# Side-chain swaps in a minibinder for phosphopantetheine adenylyltransferase

The target is phosphopantetheine adenylyltransferase from Sutterellaceae.

Target sequence: MTIAIYAGTFDPFTLGHEDVLDRARQIFDEVIVAVAADTGRNTFFSFEERVDLARRSLAGIKGVRVVGFEGLLSEFVKATGASVLIRGVRNGSDFDYETRMACVNHALNSNVQTIFFPPINGTQSISGSLVREIHRLGGDVSAFVSPIVSQALEAKRSGAQE

Starting binder sequence: GVKYREEGKVSYYEYFDENGEISKVLIAVYNDKKELVLYAELHMDSEKDRKLLKFIMKKLVKKFGEDMKKVYERIFEGR

Modelled complex:
């Protein structure tokens, strides 16, 4: 009956995103991880790569589907019949922004409510942007991403050198 | 108007419309370490919203127990 959507860029999907998903699954039996094609910025991984990495990282997890979507999140939410949007928030400025977006999303689709999952102790710093920055500087990201994502990051470095 | 309330590990704001009915609730749930573990902005300004919110709140009660149950009862049962 109730479908929850966890939407984001996921560039790439991280253990911080997995933490949010795991906690959302404790409340909702079905969660769609929705990967956005239209991010408004350049991404490190292509849309197809971001979907594939999330899907493979979450392979075999019950009650979870990974899908990509184009265009407005609100239209995707309407098309799925979802009633709940799940958002991760990392800090106070994220909270202010996400609260405003929740009001906008509700105004655009009154059949949806938003639930926020702040980081629990030890995960507040894990983000796609942090992972990308550490990787760019040659650091080891294995503590912050799945092995599948770690391998994909290394493949990008090796391919760029060729 | 706006009213702030607490039930144990759950804090919430009730927002009221011009008719004195709750139009929105902001809910914050904390763990034993006083860390915020869930935050929800729940809209209640139509009958469809109220039905959906009841369903969502029942799931939150199942997850967060007696503190959340008291919040549910206050919002939907007037207690």
């Amino acid at each position: 009956m109730t479908i929850a959507i966890y939407a984001g860029t996921f560039d790439p999907f991280t253990l911080g995103h997995e933490d949010v998903l795991d906690r959302a699954r404790q409340i909702f039996d079905e969660v769609i991880v929705a990967v956005a094609a239209d991010t408004g910025r350049n991404t490190f991984f292509s849309f197809e790569e971001r979907v594939d990495l999330a899907r493979r990282s979450l392979a075999g997890i019950k009650g979870v589907r990974v899908v990509g979507f184009e265009g407005l999140l609100s239209e995707f939410v309407k098309a799925t019949g979802a009633s709940v949007l799940i958002r991760g928030v990392r800090n106070g400025s994220d909270f202010d922004y996400e609260t405003r977006m929740a009001c906008v999303n509700h105004a655009l689709n009154s059949n949806v409510q938003t639930i926020f999952f702040p980081p629990i102790n030890g995960t507040q710093s894990i983000s796609g942007s942090l992972v990308r920055e550490i990787h760019r500087l040659g650091g080891d990201v294995s503590a912050f991403v799945s092995p599948i994502v770690s391998q994909a990051l290394e493949a990008k470095r090796s391919g760029a050198q060729e | 108007g706006v009213k702030y309330r607490e039930e144990g590990k759950v804090s919430y704001y009730e927002y009221f419309d011009e008719n004195g009915e709750i139009s929105k609730v902001l809910i914050a749930v904390y763990n034993d370490k006083k860390e915020l573990v869930l935050y929800a902005e729940l809209h209640m300004d139509s009958e469809k919203d109220r039905k959906l919110l009841k369903f969502i709140m029942k799931k939150l009660v199942k997850k967060f127990g007696e503190d959340m149950k008291k919040v549910y009862e206050r919002i939907f049962e007037g207690r």

All structures and binding effects described here are computed predictions, not measurements.

## The binder's helix and the approach to its fourth strand

Would a design with Val37Met and Lys59Ile be a stronger or a weaker candidate for binding? The binder's Val37 makes a backbone hydrogen bond to target Arg23, while Lys59, on the helix, grazes target Thr2 and Ile27.

Weaker, the prediction suggests. No reliable bound arrangement emerges, so contacts cannot show which swap is responsible. The starting binder remains the parent sequence, on which further swaps are made.

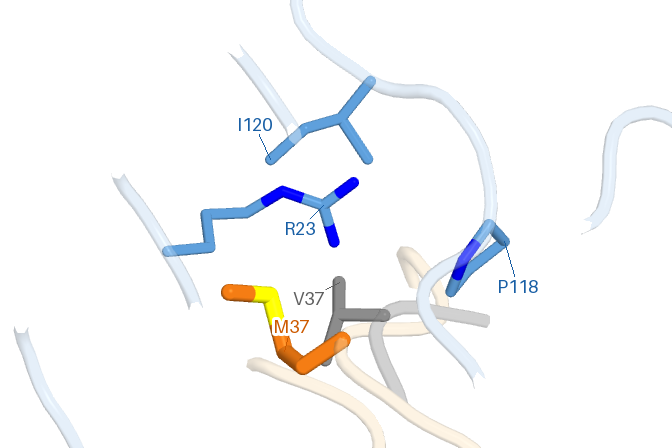
Val37Met near target Arg23, Pro118 and Ile120, with the old side chain gray, the new one orange and target residues blue. The close-ups each come from a single predicted structure, whose polar contacts are dashed; the text counts only contacts that most of the models share.

What is the predicted effect of Lys48Met with Lys63Arg? On the binder's helix, Lys48 brushes target Asn111, and Lys63 hydrogen-bonds to target Gln26 while resting against it and Ile27.

Neutral, and neither swap is kept. Met48 stays at the fringe and Arg63 repeats the lysine's contacts, probably because both residues offer a long stem ending in a hydrogen-bond donor.

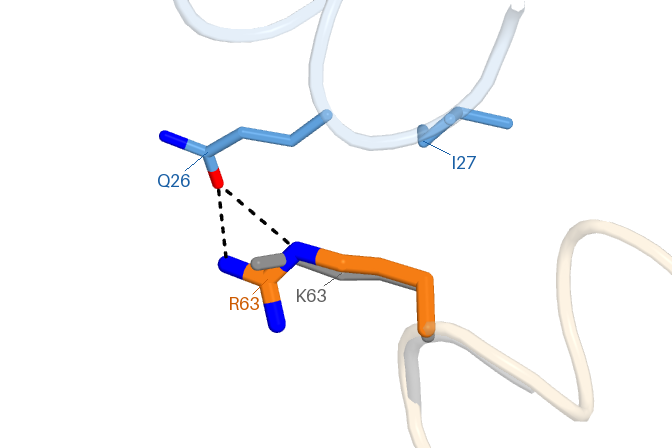
Lys63Arg beside target Gln26 and Ile27.

Is modelled binding preserved with Lys33Asn and Ile56Ser? The binder's loop residue Lys33 just reaches target Asn121, while Ile56 on the helix sits against target Val84 and Gln113.

No, it is predicted to fall, and the design is set aside without a dependable bound structure. A small, polar serine may be unable to replace isoleucine's packing, though this pair does not separate the swaps.

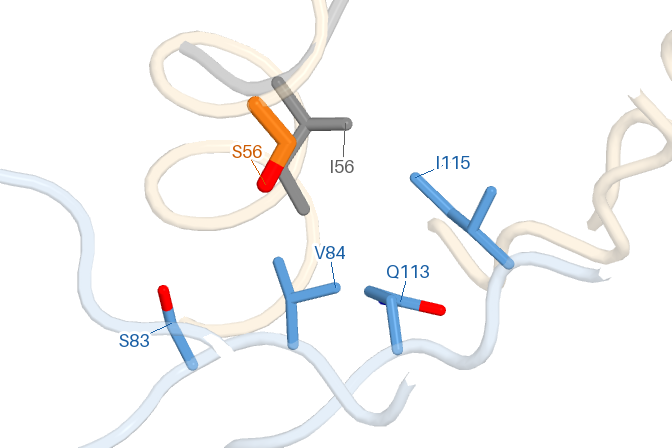
Ile56Ser among target Ser83, Val84, Gln113 and Ile115.

Would Lys33Tyr alone, replacing that light touch on target Asn121, make a stronger or a weaker candidate?

Neither; predicted binding seems equivalent, and the parent sequence stands. The tyrosine finds no lasting partner on the target, which suggests that this loop position contributes little.

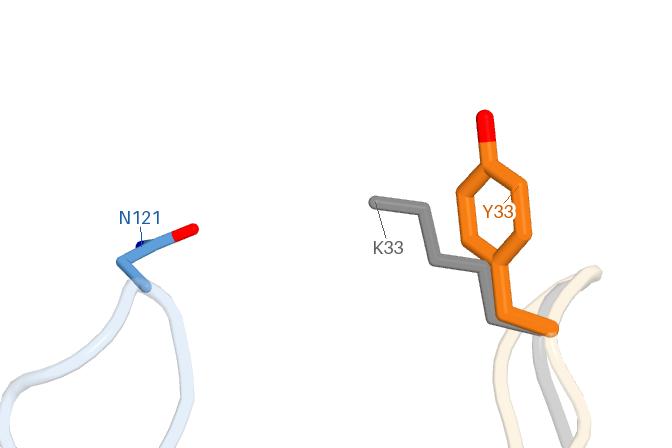
Lys33Tyr with target Asn121.

What do Glu35Phe and Ile56His do to computed binding? The binder's Glu35 skims target Ile120 and Asn121, and Ile56 leans on target Val84 and Gln113.

The effect is negative, so both are dropped. The binder cannot be placed with confidence. Histidine's flat, polar ring may fit poorly where a branched hydrocarbon sits in the parent sequence, but Phe35 could also be responsible.

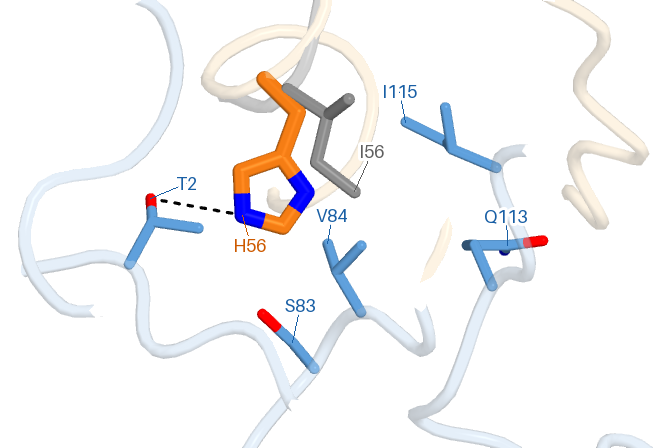
Ile56His near target Val84, Gln113 and Ile115.

## The strand pairing and its neighboring loop

Does predicted binding survive Tyr39Phe? On the binder's fourth strand, Tyr39 lies against target Phe95 and Phe116 and pairs backbone to backbone with Phe116.

Yes, it is essentially preserved, and the parent sequence keeps tyrosine. Phe39 retains these contacts and also meets target Thr99. The hydroxyl therefore looks dispensable beside this aromatic patch.

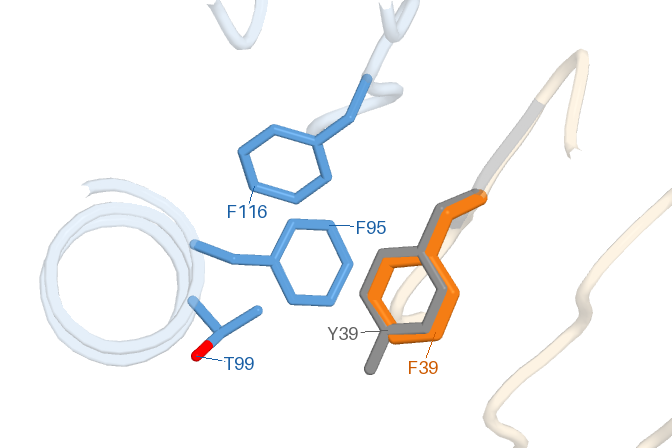
Tyr39Phe with target Phe95, Thr99 and Phe116.

Would Ala40Glu with Leu60Val strengthen or weaken the candidate? The binder's Ala40 lightly touches target Thr114 and Ile115, and its Leu60 rests on target Ile27.

Weaken it, by prediction, and neither is carried forward. With no trustworthy complex to inspect, the reasons are tentative: glutamate may bring bulk and charge too close to the target's strand, or the shorter valine may fall short of Ile27.

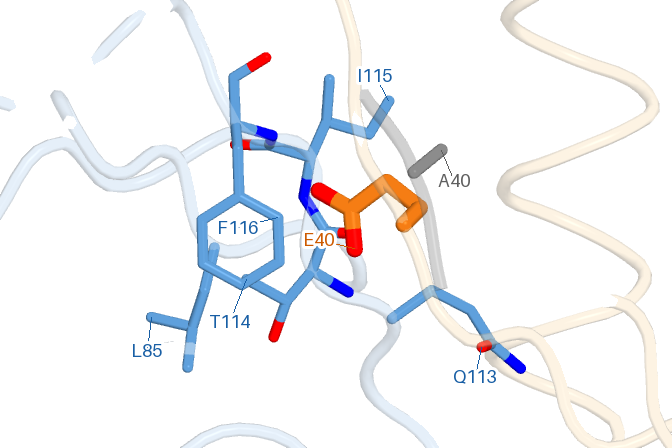
Ala40Glu laid onto the parent sequence's pose, near target Thr114, Ile115 and Phe116.

What is the expected effect of Leu36Pro on binding? Leu36 sits in the loop just before the binder's fourth strand, against target Pro118.

Positive, and this design becomes the parent sequence. Pro36 still meets Pro118, and the binder's Tyr39 now reaches that residue too. Proline restricts backbone motion, so it may hold the entrance to the strand in a shape that suits the target.

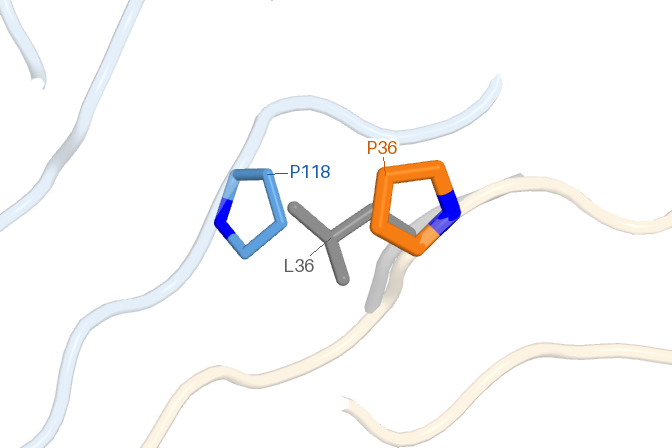
Leu36Pro beside target Pro118.

Is modelled binding preserved with Glu41Leu? The binder's Glu41, farther along the strand, shares a backbone hydrogen bond with the backbone of target Thr114.

Preserved and greatly improved, the prediction says, so Leu41 joins the parent sequence. The backbone bond remains and no new steady contact appears, so contacts alone do not explain the gain. Target Ala102, Cys103 and Phe116 are nearby, and leucine may avoid the cost of pulling a charged group out of water into these largely nonpolar surroundings.

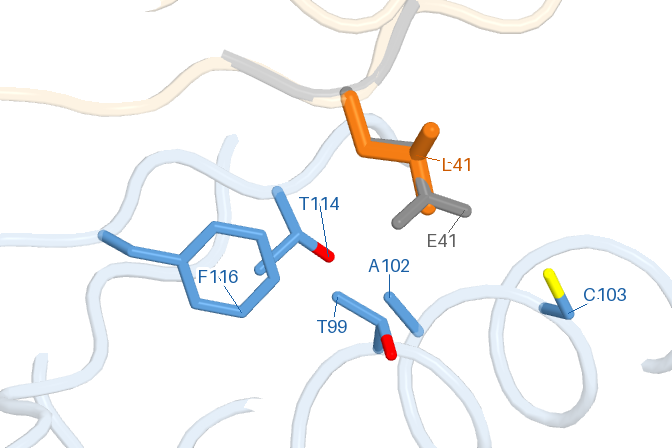
Glu41Leu among target Thr99, Ala102, Cys103, Thr114 and Phe116.

Would Leu41Thr with Leu53Tyr be a stronger or a weaker candidate? The binder's Leu41 pairs with the backbone of target Thr114, and its Leu53 presses on target Gln113.

Weaker, as computed, and both leucines stay. Thr41 keeps the backbone bond and touches target Thr99 and Ala102, and binder Leu26 also reaches Thr99. However, Tyr53 only grazes Gln113, and binder Phe64 leaves target Ile27. Threonine's polarity or tyrosine's bulk may outweigh the added contacts.

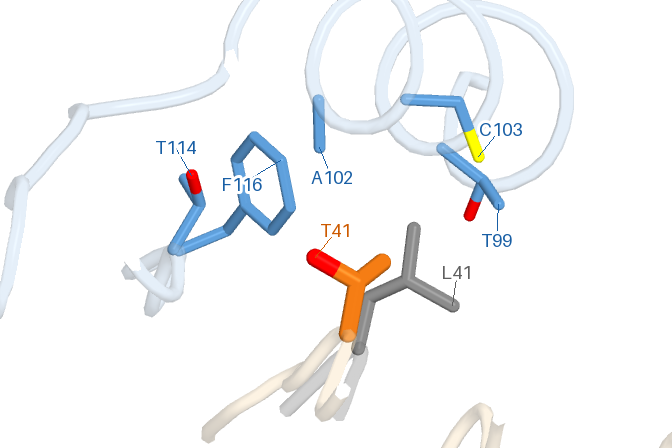
Leu41Thr near target Thr99, Ala102 and Thr114.

## The helix face and the strand beside it

What does Ile56Val do to predicted binding? The swap trims one carbon from the binder side chain that meets target Val84 and Gln113.

Its effect is negative, so isoleucine stays. Val56 only skims target Val84 and Ile115, and binder Leu53 loses its contact with Gln113 as binder Leu42 gains one. Valine is also branched and nonpolar, so the loss points to a need for enough length to fill this site.

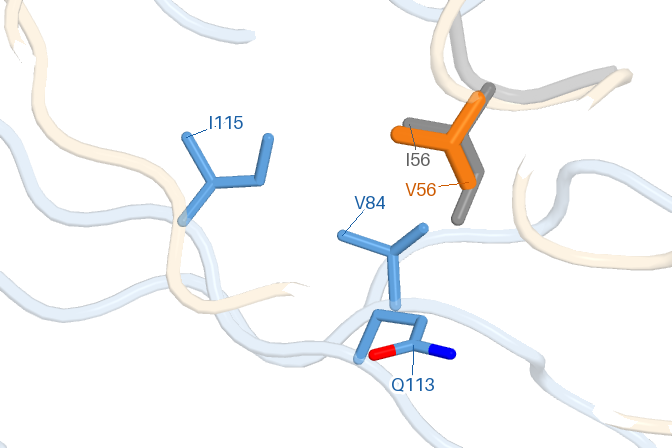
Ile56Val with target Val84, Gln113 and Ile115.

Is binding expected to hold with Val37Tyr and Lys48Gln? In the current parent sequence, Val37 bonds through its backbone to target Arg23 and touches Ile120, while Lys48 lies against target Asn111 and hydrogen-bonds to it.

Yes, it is essentially unchanged, and neither swap is adopted. Tyr37 keeps the valine's contacts and adds packing against Arg23, and binder Glu35 settles on Ile120. Gln48 retains only the hydrogen bond. The changes may offset each other, or each may matter little.

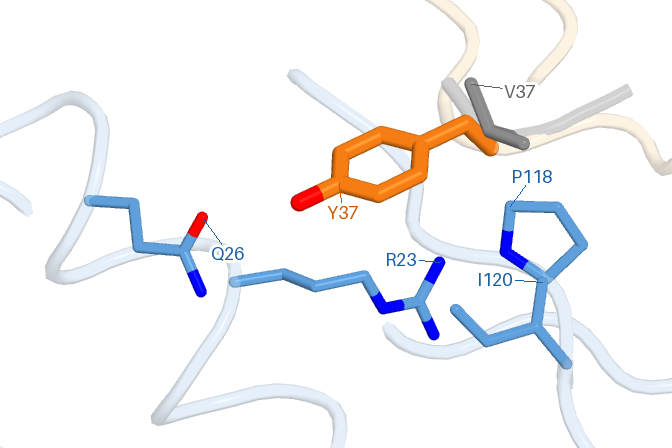
Val37Tyr near target Arg23, Gln26, Pro118 and Ile120.

Would Asp49Ala with Phe55Lys give a stronger or a weaker candidate? On the binder's helix, Asp49 has only glancing contact with target His106, Ser110 and Gln113, and Phe55 rests on target Thr2.

Stronger, the prediction suggests, and both enter the parent sequence. Ala49 makes a backbone hydrogen bond to Gln113, and Lys55 bonds to the backbone of target Met1. Binder Leu42, Leu52 and Lys59 gain contacts with target Gln113, Val112 and Thr2 respectively, while binder Leu53 eases off Gln113 and Phe64 off target Ile27. A small, uncharged, helix-favoring alanine may let the helix settle differently, but neither swap can take the credit alone.

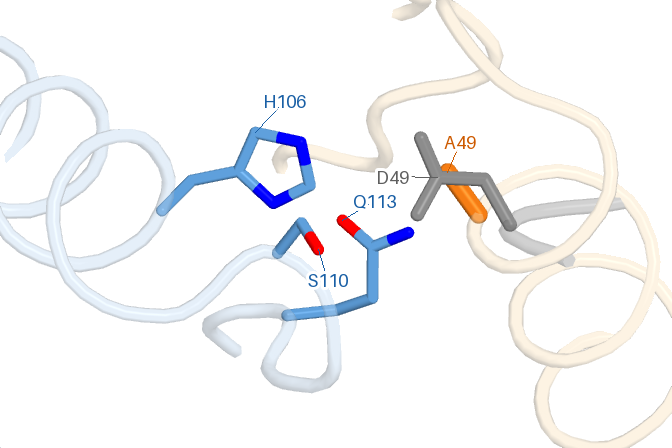
Asp49Ala with target His106, Ser110 and Gln113.

What is the computed effect of Tyr39Lys on binding? The binder's Tyr39 now touches target Phe95, Phe116 and Pro118, alongside its backbone pairing with Phe116.

Neutral, so tyrosine remains. Lys39 loses Pro118 but keeps the backbone bond and contact with both phenylalanines. Its hydrocarbon stem can apparently stand in for a ring.

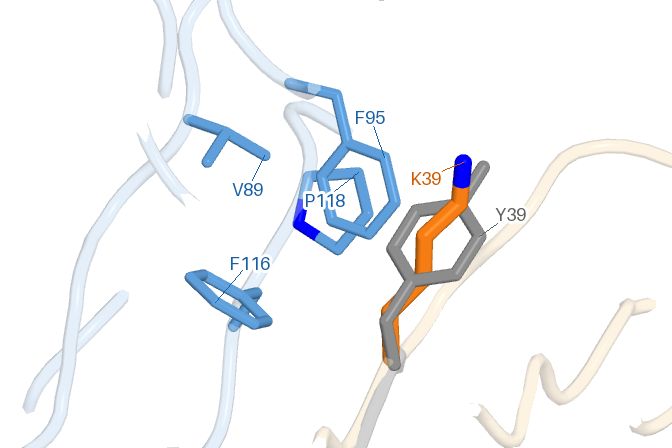
Tyr39Lys among target Val89, Phe95, Phe116 and Pro118.

Is predicted binding preserved when Ile56Asn puts an amide where the binder's isoleucine meets target Val84 and Gln113?

No, it is reduced, and the parent sequence is unchanged. Asn56 forms a hydrogen bond to Gln113 but gives up the packing. An amide already bonds well with water, so the new bond probably repays little of the lost nonpolar contact.

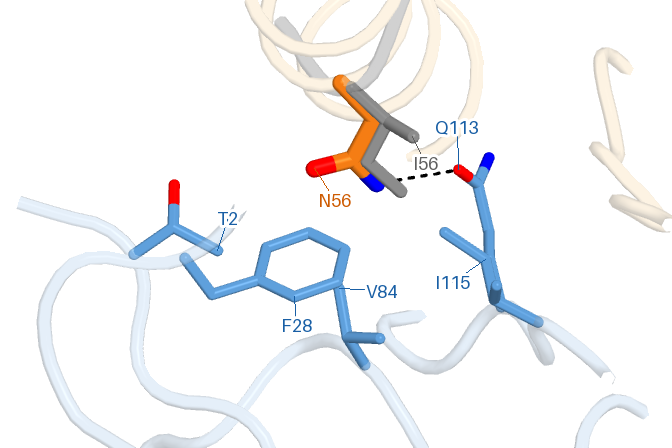
Ile56Asn near target Val84, Gln113 and Ile115.

Would Leu53Ala with Lys55Glu make a stronger or a weaker candidate? The binder's Leu53 now only brushes target Gln113, and its Lys55 hydrogen-bonds to the backbone of target Met1.

Stronger, by prediction, and both swaps are kept. Ala53 still just reaches Gln113, and Glu55 has no lasting target contact. Binder Lys48 gains a hydrogen bond and packing with target Asn111, while binder Lys59 loses contact with target Ile27. The swapped residues' own contacts do not explain the gain, which may come from a change in the helix's seating or charge balance.

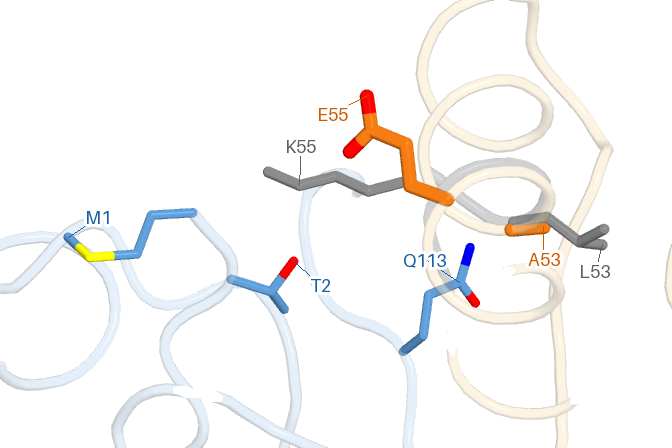
Leu53Ala and Lys55Glu with target Met1, Thr2 and Gln113.

## The whole interface

Which design comes out best? It carries Leu36Pro, Glu41Leu, Asp49Ala, Leu53Ala and Phe55Glu relative to the start, and its predicted binding is far better, with a confidently modelled interface.

Final binder sequence: GVKYREEGKVSYYEYFDENGEISKVLIAVYNDKKEPVLYALLHMDSEKARKLAKEIMKKLVKKFGEDMKKVYERIFEGR

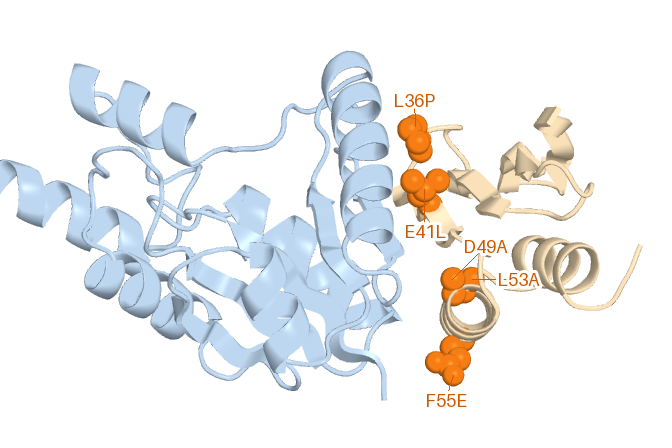
The whole final complex, with the target pale blue, the binder pale orange and side chains that differ from the start as orange spheres.

What does this target want from a binder? The predictions favor a strand anchored through its backbone, with binder positions 37, 39, 41 and 43 bonding to target Arg23, Phe116, Thr114 and Gln113 respectively. Along it, binder Leu38 covers target Ile115 and Phe117, and binder His43 meets target Cys103 and His106. Position 41 strongly prefers nonpolar leucine to glutamate, and proline is favored at 36. Position 39 accepts tyrosine, phenylalanine or lysine, all of which can lay hydrocarbon against target Phe95 and Phe116.

On the binder's helix, the predictions favor isoleucine at 56 against target Val84 and Gln113, flanked by Leu52 on target Ser83 and Leu60 on target Ile27. Long polar side chains complete this face: Lys48 bonds to target Asn111, Lys59 forms a salt bridge with target Asp29, and lysine or arginine at 63 bonds to target Gln26. Alanines at 49 and 53 and glutamate at 55 belong to the favored design, though their support comes only from paired swaps.

The clearest things to avoid are a shorter or more polar side chain at binder position 56 and glutamate at 41. Glutamate at 40, valine at 60 and isoleucine at 59 are also suspect, but appear only in pairs. An added contact or hydrogen bond does not by itself promise better predicted binding.